Researcher: The target is a PCRF domain-containing protein from Nitrospirota, possibly just one domain: MTNEDNVASELLGEITTLLNRFPKVLEHRAAEIEATGKDPELASKLAKGADAMRDSGNLYITWARHFAGLSEGTSDAADDEDESGTFDV

The starting nanobody is: QVQLVETGGGLVQPGGSLKLSCAASGSLFRNSLMGWYRQAPGKQRELVATMASSGITKSEDSVKGRFTISRDNAKNTVYLQMNSLKPEDTAVYYCNALRIGGGLLDYWGQGTQVTVSS

Co-folded model of the target and the binder:
């Protein structure tokens, strides 16, 4: 059902994975540079960049999920994959 | 322990205003995209507006110009100012926090009822 019926939601799953990983790569690199003590300004830039990328990613995912839901139409909430069972069924 | 608590709902006449509040734990507030959703009877929950931790806001087209999201960082609270309310704005309004941390983690409040009645 899911994979064949909603290309937008499936693609969003892949995008979400990458958006979650990229800021972590920057944070890890910033921590490595910080541990050397040799270029604290670069470490700070990468850490701030990771924060900015995370913020942008959260925004993207939230609105992309909204539009992916619109692409599926107004079917019953049985298709809602981010529902934790406390809202609107 | 993470909680989101919405307040400020109520009954209002068309054209009226309400201001909703959502108080969050400090850790969740600082690290999440905060958002407002609403669910009208018989409909799916829909996104209304978001506030990024950077302060960037975005609203769904159906409420642009009428609803404004804002925040008070000292109180870990986001607000939804709703003006020019219409009967179609009648819904339970939910606060949401989205946090990326190894997967998607959505946190939801219990909701507050807004009723716009002629």
């Amino acid at each position: 059902m899911t994979n064949e019926d909603n290309v937008a939601s499936e693609l969003l799953g892949e995008i979400t994975t990458l958006l979650n990983r990229f800021p972590k790569v920057l944070e890890h690199r910033a921590a490595e540079i910080e541990a050397t003590g040799k270029d604290p300004e670069l470490a700070s830039k990468l850490a701030k960049g990771a924060d900015a990328m995370r913020d942008s990613g959260n925004l993207y995912i939230t609105w992309a999920r909204h539009f992916a839901g619109l692409s599926e139409g107004t079917s019953d909430a049985a298709d809602d994959e981010d529902e934790s069972g406390t809202f609107d069924v | 322990q993470v909680q989101l608590v919405e307040t400020g709902g109520g009954l209002v006449q068309p054209g009226g205003s309400l201001k909703l509040s959502c108080a969050a734990s400090g850790s969740l507030f600082r690290n999440s995209l905060m958002g407002w959703y609403r669910q009208a009877p018989g409909k799916q929950r829909e996104l209304v507006a978001t506030m990024a931790s950077s302060g960037i806001t975005k609203s769904e087209d159906s409420v642009k110009g009428r609803f404004t999201i804002s925040r008070d960082n000292a109180k870990n609270t986001v607000y939804l100012q709703m003006n020019s309310l219409k009967p179609e704005d009648t819904a339970v309004y939910y606060c949401n926090a989205l946090r990326i941390g190894g997967g998607l983690l959505d946190y939801w409040g219990q909701g507050t009822q807004v009723t716009v009645s002629s």

How does it sit?

Modeller: All structures and outcomes here are computed predictions, not assay measurements. Numbering runs sequentially along each chain, not by an antibody scheme.

The binder mainly covers the target helix spanning Asp55 to His66. In CDR1, Leu33 rests on target Asn58, Leu59 and Thr62. CDR2 hydrogen-bonds to target Asp55 and Trp63, while CDR3 meets Asn20, Asn58, Ile61 and Arg65. Framework Leu47 and Glu60 lie against target Trp63 and His66.

Researcher: Binder lysine 58 to methionine comes with leucine 98 to phenylalanine. Lys58 touches target Trp63; Leu98, in CDR3, touches target Asn58 and Ile61. Would you agree that this mutant binds better?

Modeller: Yes, it is predicted to bind far better, and becomes the running best, on which further substitutions build. The pose shifts, Met58 keeps target Trp63, and Phe98 adds target Arg65. The ring probably covers more helix, though either substitution could be responsible.

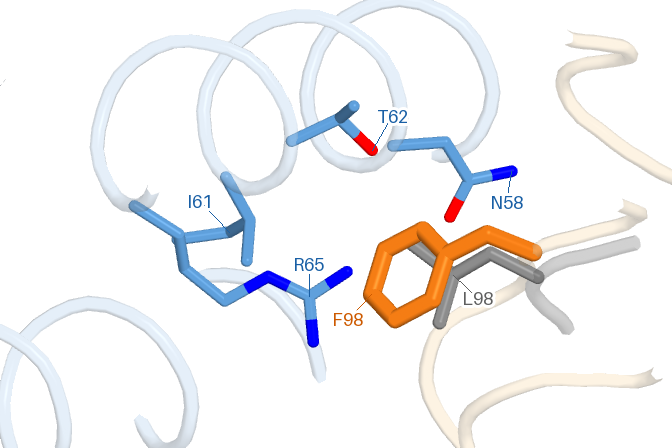
Leucine 98 to phenylalanine, old side chain gray and new orange, with target Asn58, Ile61 and Arg65 in blue. In every panel, a dashed line is a polar contact in that particular model; only those that persist from model to model count as bonds in the text.

Researcher: Should leucine 33 to methionine with alanine 52 to leucine be avoided? Leu33 sits against the target helix, and Ala52 in CDR2 grazes target Asp55.

Modeller: Yes, predicted binding drops sharply. No reliable pose emerges, so crowding by the larger residue at 52 is only a guess.

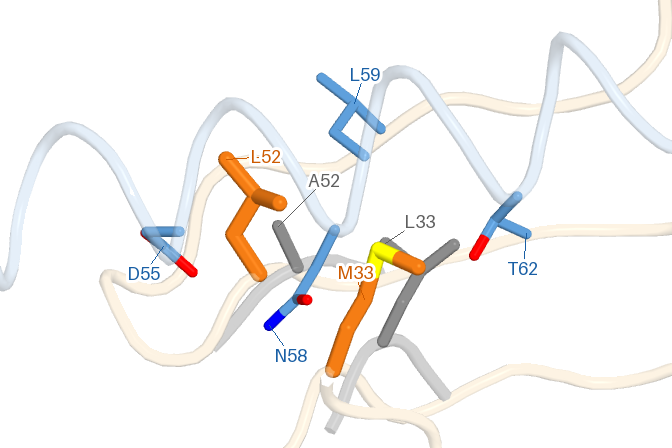
Leucine 33 to methionine and alanine 52 to leucine, near target Asp55 and Leu59.

Researcher: What is the expected effect of leucine 33 to alanine with phenylalanine 98 to leucine? Both original residues touch target Asn58 and its helical neighbours.

Modeller: They are expected to diminish binding. The pose shifts and gains contacts elsewhere, but both smaller residues retain only target Asn58, suggesting lost nonpolar packing.

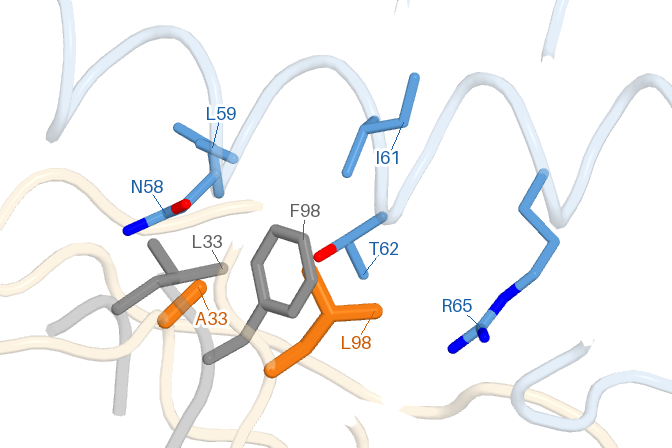
Leucine 33 to alanine and phenylalanine 98 to leucine, near target Asn58, Leu59 and Ile61.

Researcher: How do serine 32 to aspartate and leucine 33 to isoleucine look? Ser32 brushes target Asn58, which Leu33 also contacts.

Modeller: Poor; modelled binding deteriorates greatly, with no trustworthy pose to explain it. Isoleucine's branching near the backbone or the added charge may fit badly.

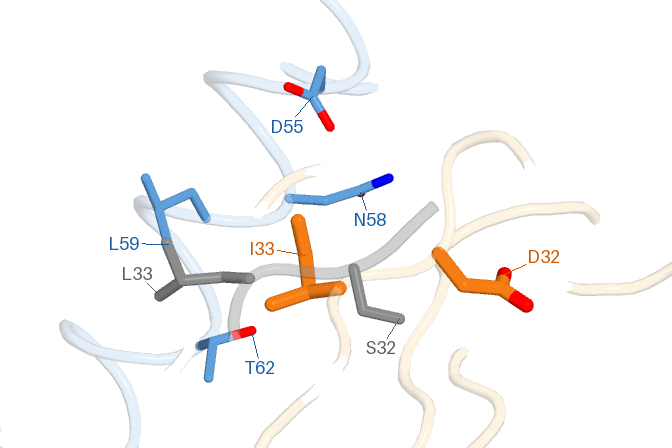
Serine 32 to aspartate and leucine 33 to isoleucine, near target Asp55 and Asn58.

Researcher: Met58 touches target Trp63, and Phe98 spans target Asn58, Ile61 and Arg65. Where does methionine 58 to leucine with phenylalanine 98 to leucine rank?

Modeller: Below the running best in predicted binding. Leu58 adds target Leu59, but Leu98 loses Ile61 and Arg65, which may outweigh that gain.

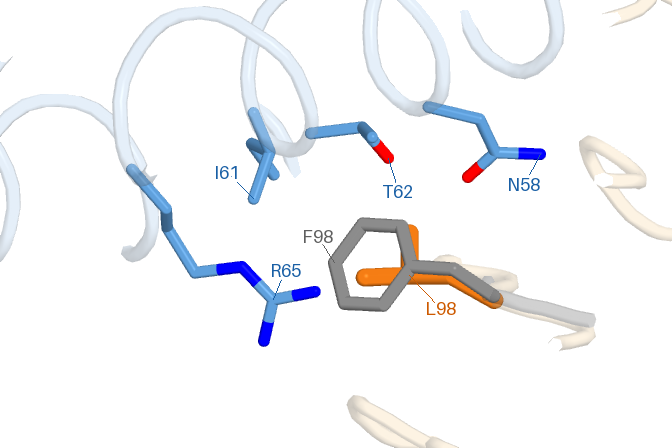
Phenylalanine 98 to leucine, near target Asn58, Ile61 and Arg65.

Researcher: Take leucine 33 to tyrosine, against the helix, with serine 53 to alanine, where Ser53 hydrogen-bonds to target Asp55. A better binder: agree or disagree?

Modeller: Disagree; it is predicted to bind worse. Tyr33 adds target Trp63, but Ala53 hardly reaches Asp55, and binder Ser54 loses its backbone bond there. Loosening that polar anchor plausibly costs more than the ring adds.

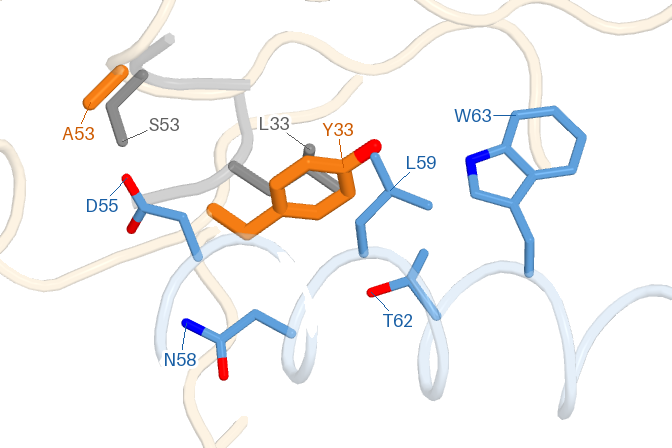
Leucine 33 to tyrosine and serine 53 to alanine, near target Asp55 and Trp63.

Researcher: Should I avoid asparagine 31 to phenylalanine with leucine 33 to phenylalanine? Asn31 skims target Asn58, while Leu33 lies against it.

Modeller: Yes, computed binding falls steeply. The placement is uncertain, but two added rings may be too bulky for CDR1 here.

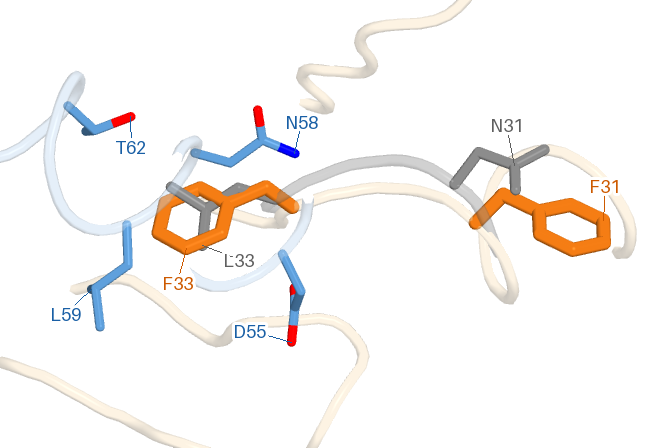
Asparagine 31 and leucine 33, each to phenylalanine, near target Asn58 and Leu59.

Researcher: Briefly, what should leucine 33 to tyrosine with serine 54 to glycine do? Leu33 meets the helix, and Ser54 bonds to target Asp55 through backbone and side chain.

Modeller: Expect much weaker binding, with no dependable pose. Glycine removes a hydroxyl and adds flexibility, possibly releasing target Asp55, although tyrosine may share the blame.

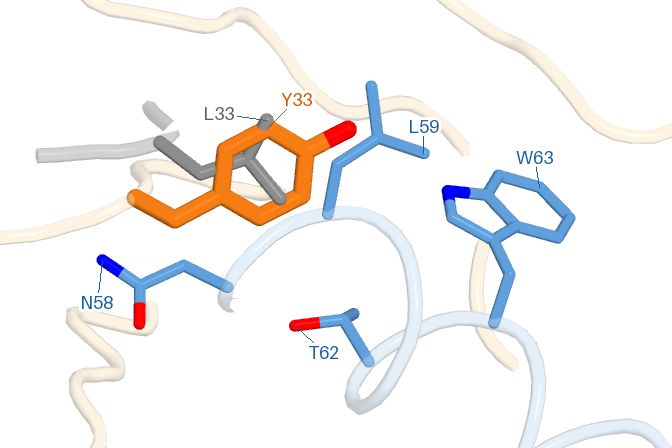
Leucine 33 to tyrosine, near target Leu59, Thr62 and Trp63.

Researcher: How does phenylalanine 98 to leucine look with isoleucine 100 to leucine? Both originals touch target Ile61; Ile100 also meets target Asn20 and Gly57, and its backbone bonds to Asn58.

Modeller: Very poor; predicted binding deteriorates markedly. The backbone bond survives, but neither leucine reaches target Ile61, suggesting that covering it takes the proper shape as well as hydrophobicity.

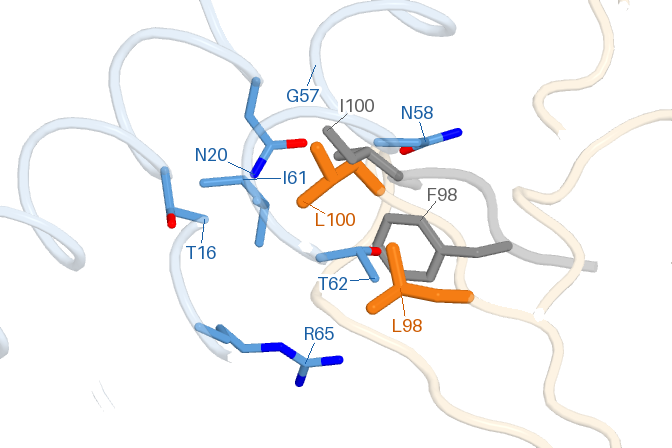
Phenylalanine 98 and isoleucine 100, each to leucine, near target Asn20, Asn58 and Ile61.

Researcher: Where would leucine 33 to isoleucine with threonine 50 to aspartate rank? Leu33 touches target Leu59 and Thr62; Thr50 in CDR2 leans on and hydrogen-bonds to target Trp63.

Modeller: Far below the running best in the predictions, without a credible pose. Burying a carboxylate beside tryptophan could be costly, but Ile33 also appears in an earlier losing mutant.

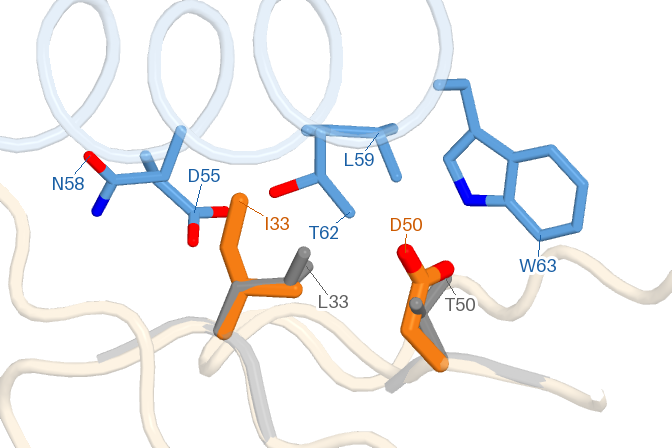
Leucine 33 to isoleucine and threonine 50 to aspartate, overlaid on the earlier pose near target Leu59 and Trp63.

Researcher: Threonine 50 to aspartate and isoleucine 100 to proline replace partners of target Trp63 and Ile61. Suppose I claim this mutant binds better.

Modeller: I disagree; it is predicted to bind far worse, and its placement is unresolved. Proline lacks the amide hydrogen that probably bonds to target Asn58, and aspartate may again resist burial.

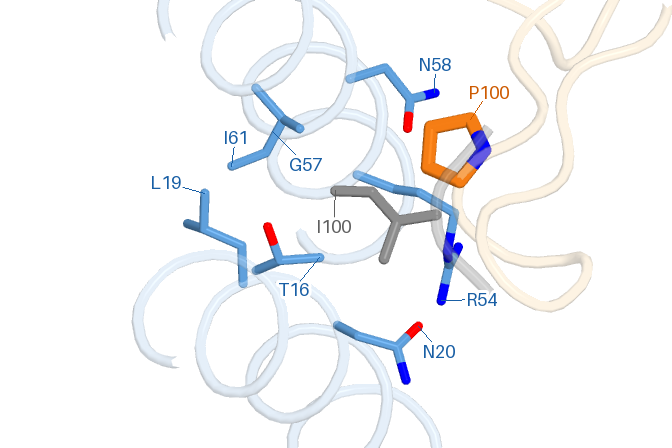
Isoleucine 100 to proline, overlaid on the earlier pose near target Asn20, Asn58 and Ile61.

Researcher: Should serine 53 to glutamate with aspartate 106 to tyrosine be avoided? Ser53 bonds to target Asp55, and Asp106 in CDR3 forms a salt bridge with target Arg65.

Modeller: No, the pair boosts predicted binding and becomes the running best. In a shifted pose, Tyr106 hydrogen-bonds to target Arg65 and touches Ala77, while binder Leu104 also meets Arg65. Glu53 keeps the backbone bond but puts like charge beside target Asp55, so the new packing may be offsetting some repulsion.

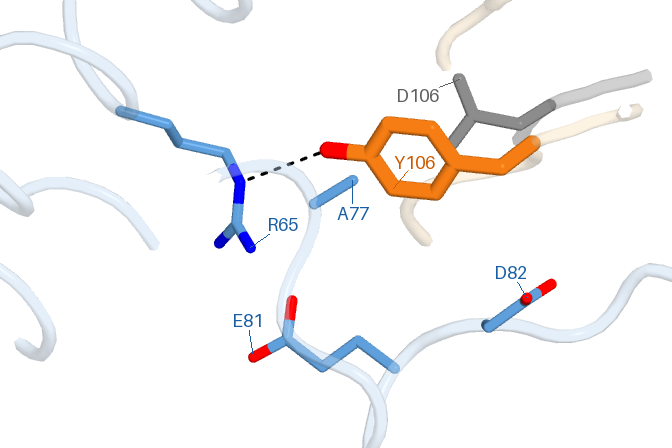
Aspartate 106 to tyrosine, near target Arg65 and Ala77.

Researcher: What do you expect from glutamate 53 to valine with phenylalanine 98 to serine? Glu53 adjoins target Asp55; Phe98 now covers target Asn58 and Ile61.

Modeller: I expect diminished binding. Val53 nestles against target Asp55, but Ser98 scarcely reaches the helix, and binder Tyr106 loses its bond to Arg65. Losing the ring probably outweighs relieving the repulsion.

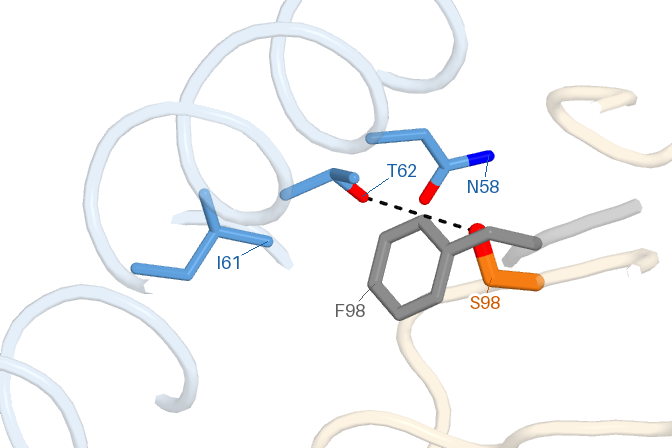
Phenylalanine 98 to serine, near target Asn58, Ile61 and Thr62.

Researcher: How do glutamate 53 to isoleucine and glycine 101 to alanine look? Glu53 neighbours target Asp55, and Gly101 in CDR3 grazes target Asn20.

Modeller: Promising: modelled binding improves, making this the running best. Ile53 keeps the backbone bond and rests against target Asp55 without repulsion, a plausible benefit. Ala101 still only grazes target Asn20 but may steady the loop, since binder Gly102 gains a backbone bond there.

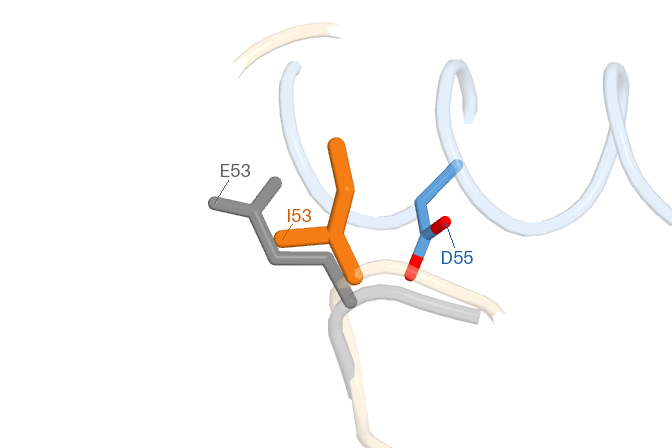
Glutamate 53 to isoleucine, near target Asp55.

Researcher: How does serine 54 to tyrosine with phenylalanine 98 to lysine rank? Ser54 bonds to target Asp55, and Phe98 covers target Asn58 and Ile61.

Modeller: Far below the running best, as computed. Tyr54 touches target Ala52 and Asp55 but loses the side-chain bond. Lys98 leaves the helix for a salt bridge with target Asp80, and binder Ile100 loses target Leu19 and Asn20. The bridge apparently cannot repay those losses.

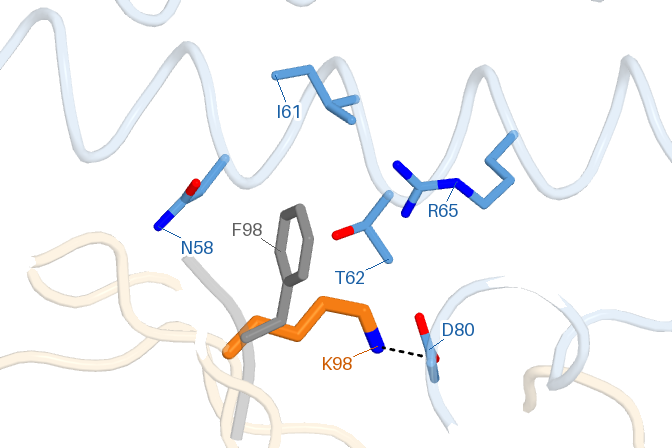
Phenylalanine 98 to lysine, near target Ile61 and Asp80.

Researcher: Is alanine 52 to asparagine with phenylalanine 98 to leucine one to avoid? Binder Ala52 brushes target Asp55, while Phe98 lies on the helix.

Modeller: Yes, predicted binding drops heavily. Asn52 contacts target Asp55 and Leu59, but Leu98 loses target Ile61, and binder Leu33 and Met58 lose Thr62 and Leu59 respectively. Packing seems to loosen along the helix.

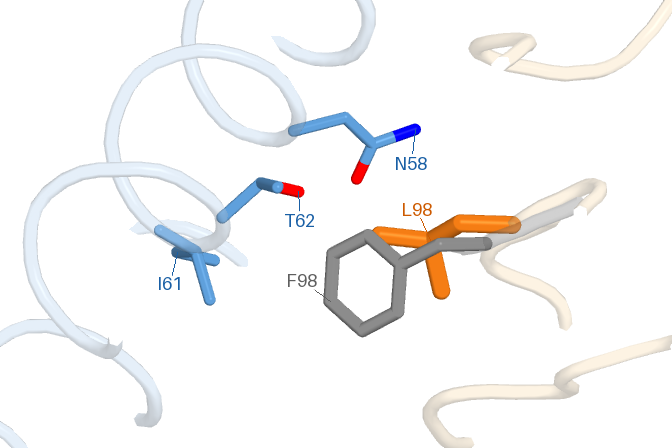
Phenylalanine 98 to leucine, near target Asn58 and Ile61.

Researcher: What is the expected effect of threonine 50 to isoleucine with isoleucine 100 to leucine? Thr50 bonds to target Trp63; Ile100 touches target Leu19, Asn20 and Ile61.

Modeller: Binding is expected to diminish greatly. Leu100 keeps those contacts and adds target Thr16. Ile50 trades target Trp63 for Leu59 and Thr62, and binder Glu60 also loses Trp63, so releasing that tryptophan is the likelier cause.

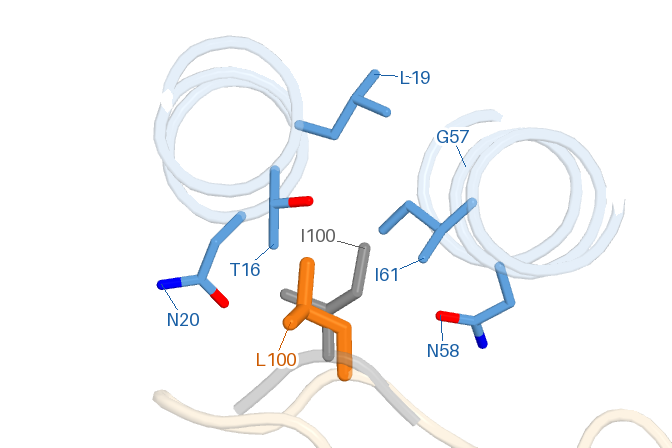
Isoleucine 100 to leucine, near target Thr16, Leu19, Asn20 and Ile61.

Researcher: Which design is best overall?

Modeller: The one carrying Ile53, Met58, Phe98, Ala101 and Tyr106, with a confidently modelled interface and far better predicted binding than the start: QVQLVETGGGLVQPGGSLKLSCAASGSLFRNSLMGWYRQAPGKQRELVATMAISGITMSEDSVKGRFTISRDNAKNTVYLQMNSLKPEDTAVYYCNAFRIAGGLLYYWGQGTQVTVSS

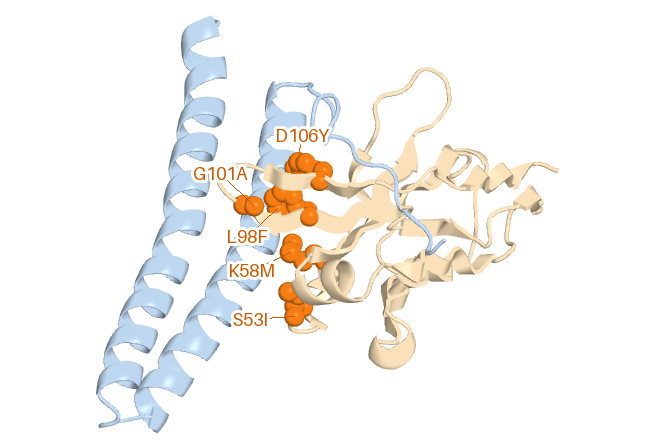
The final complex, target pale blue and binder pale orange, with side chains changed from the start as orange spheres.

Researcher: What does this target want from a binder?

Modeller: The predictions favor nonpolar cover along its helix: binder Leu33 on target Leu59 and Thr62, Met58 on Leu59 and Trp63, and aromatic Phe98 with branched Ile100 on Ile61. Framework Leu47 and Glu60 extend the interface to target His66.

They also favor polar anchors: small hydroxyl side chains at binder 50 and 54 for target Trp63 and Asp55, a backbone amide at binder 100 for target Asn58, and tyrosine at binder 106 for target Arg65. Binder 53 can be hydrophobic, since its backbone supplies the bond.

Every substitution comes paired, so individual roles remain inferences. Still, the predictions argue against replacing binder Leu33, removing the ring at 98, enlarging Ala52, or giving up the hydrogen bonds to target Asp55 and Trp63.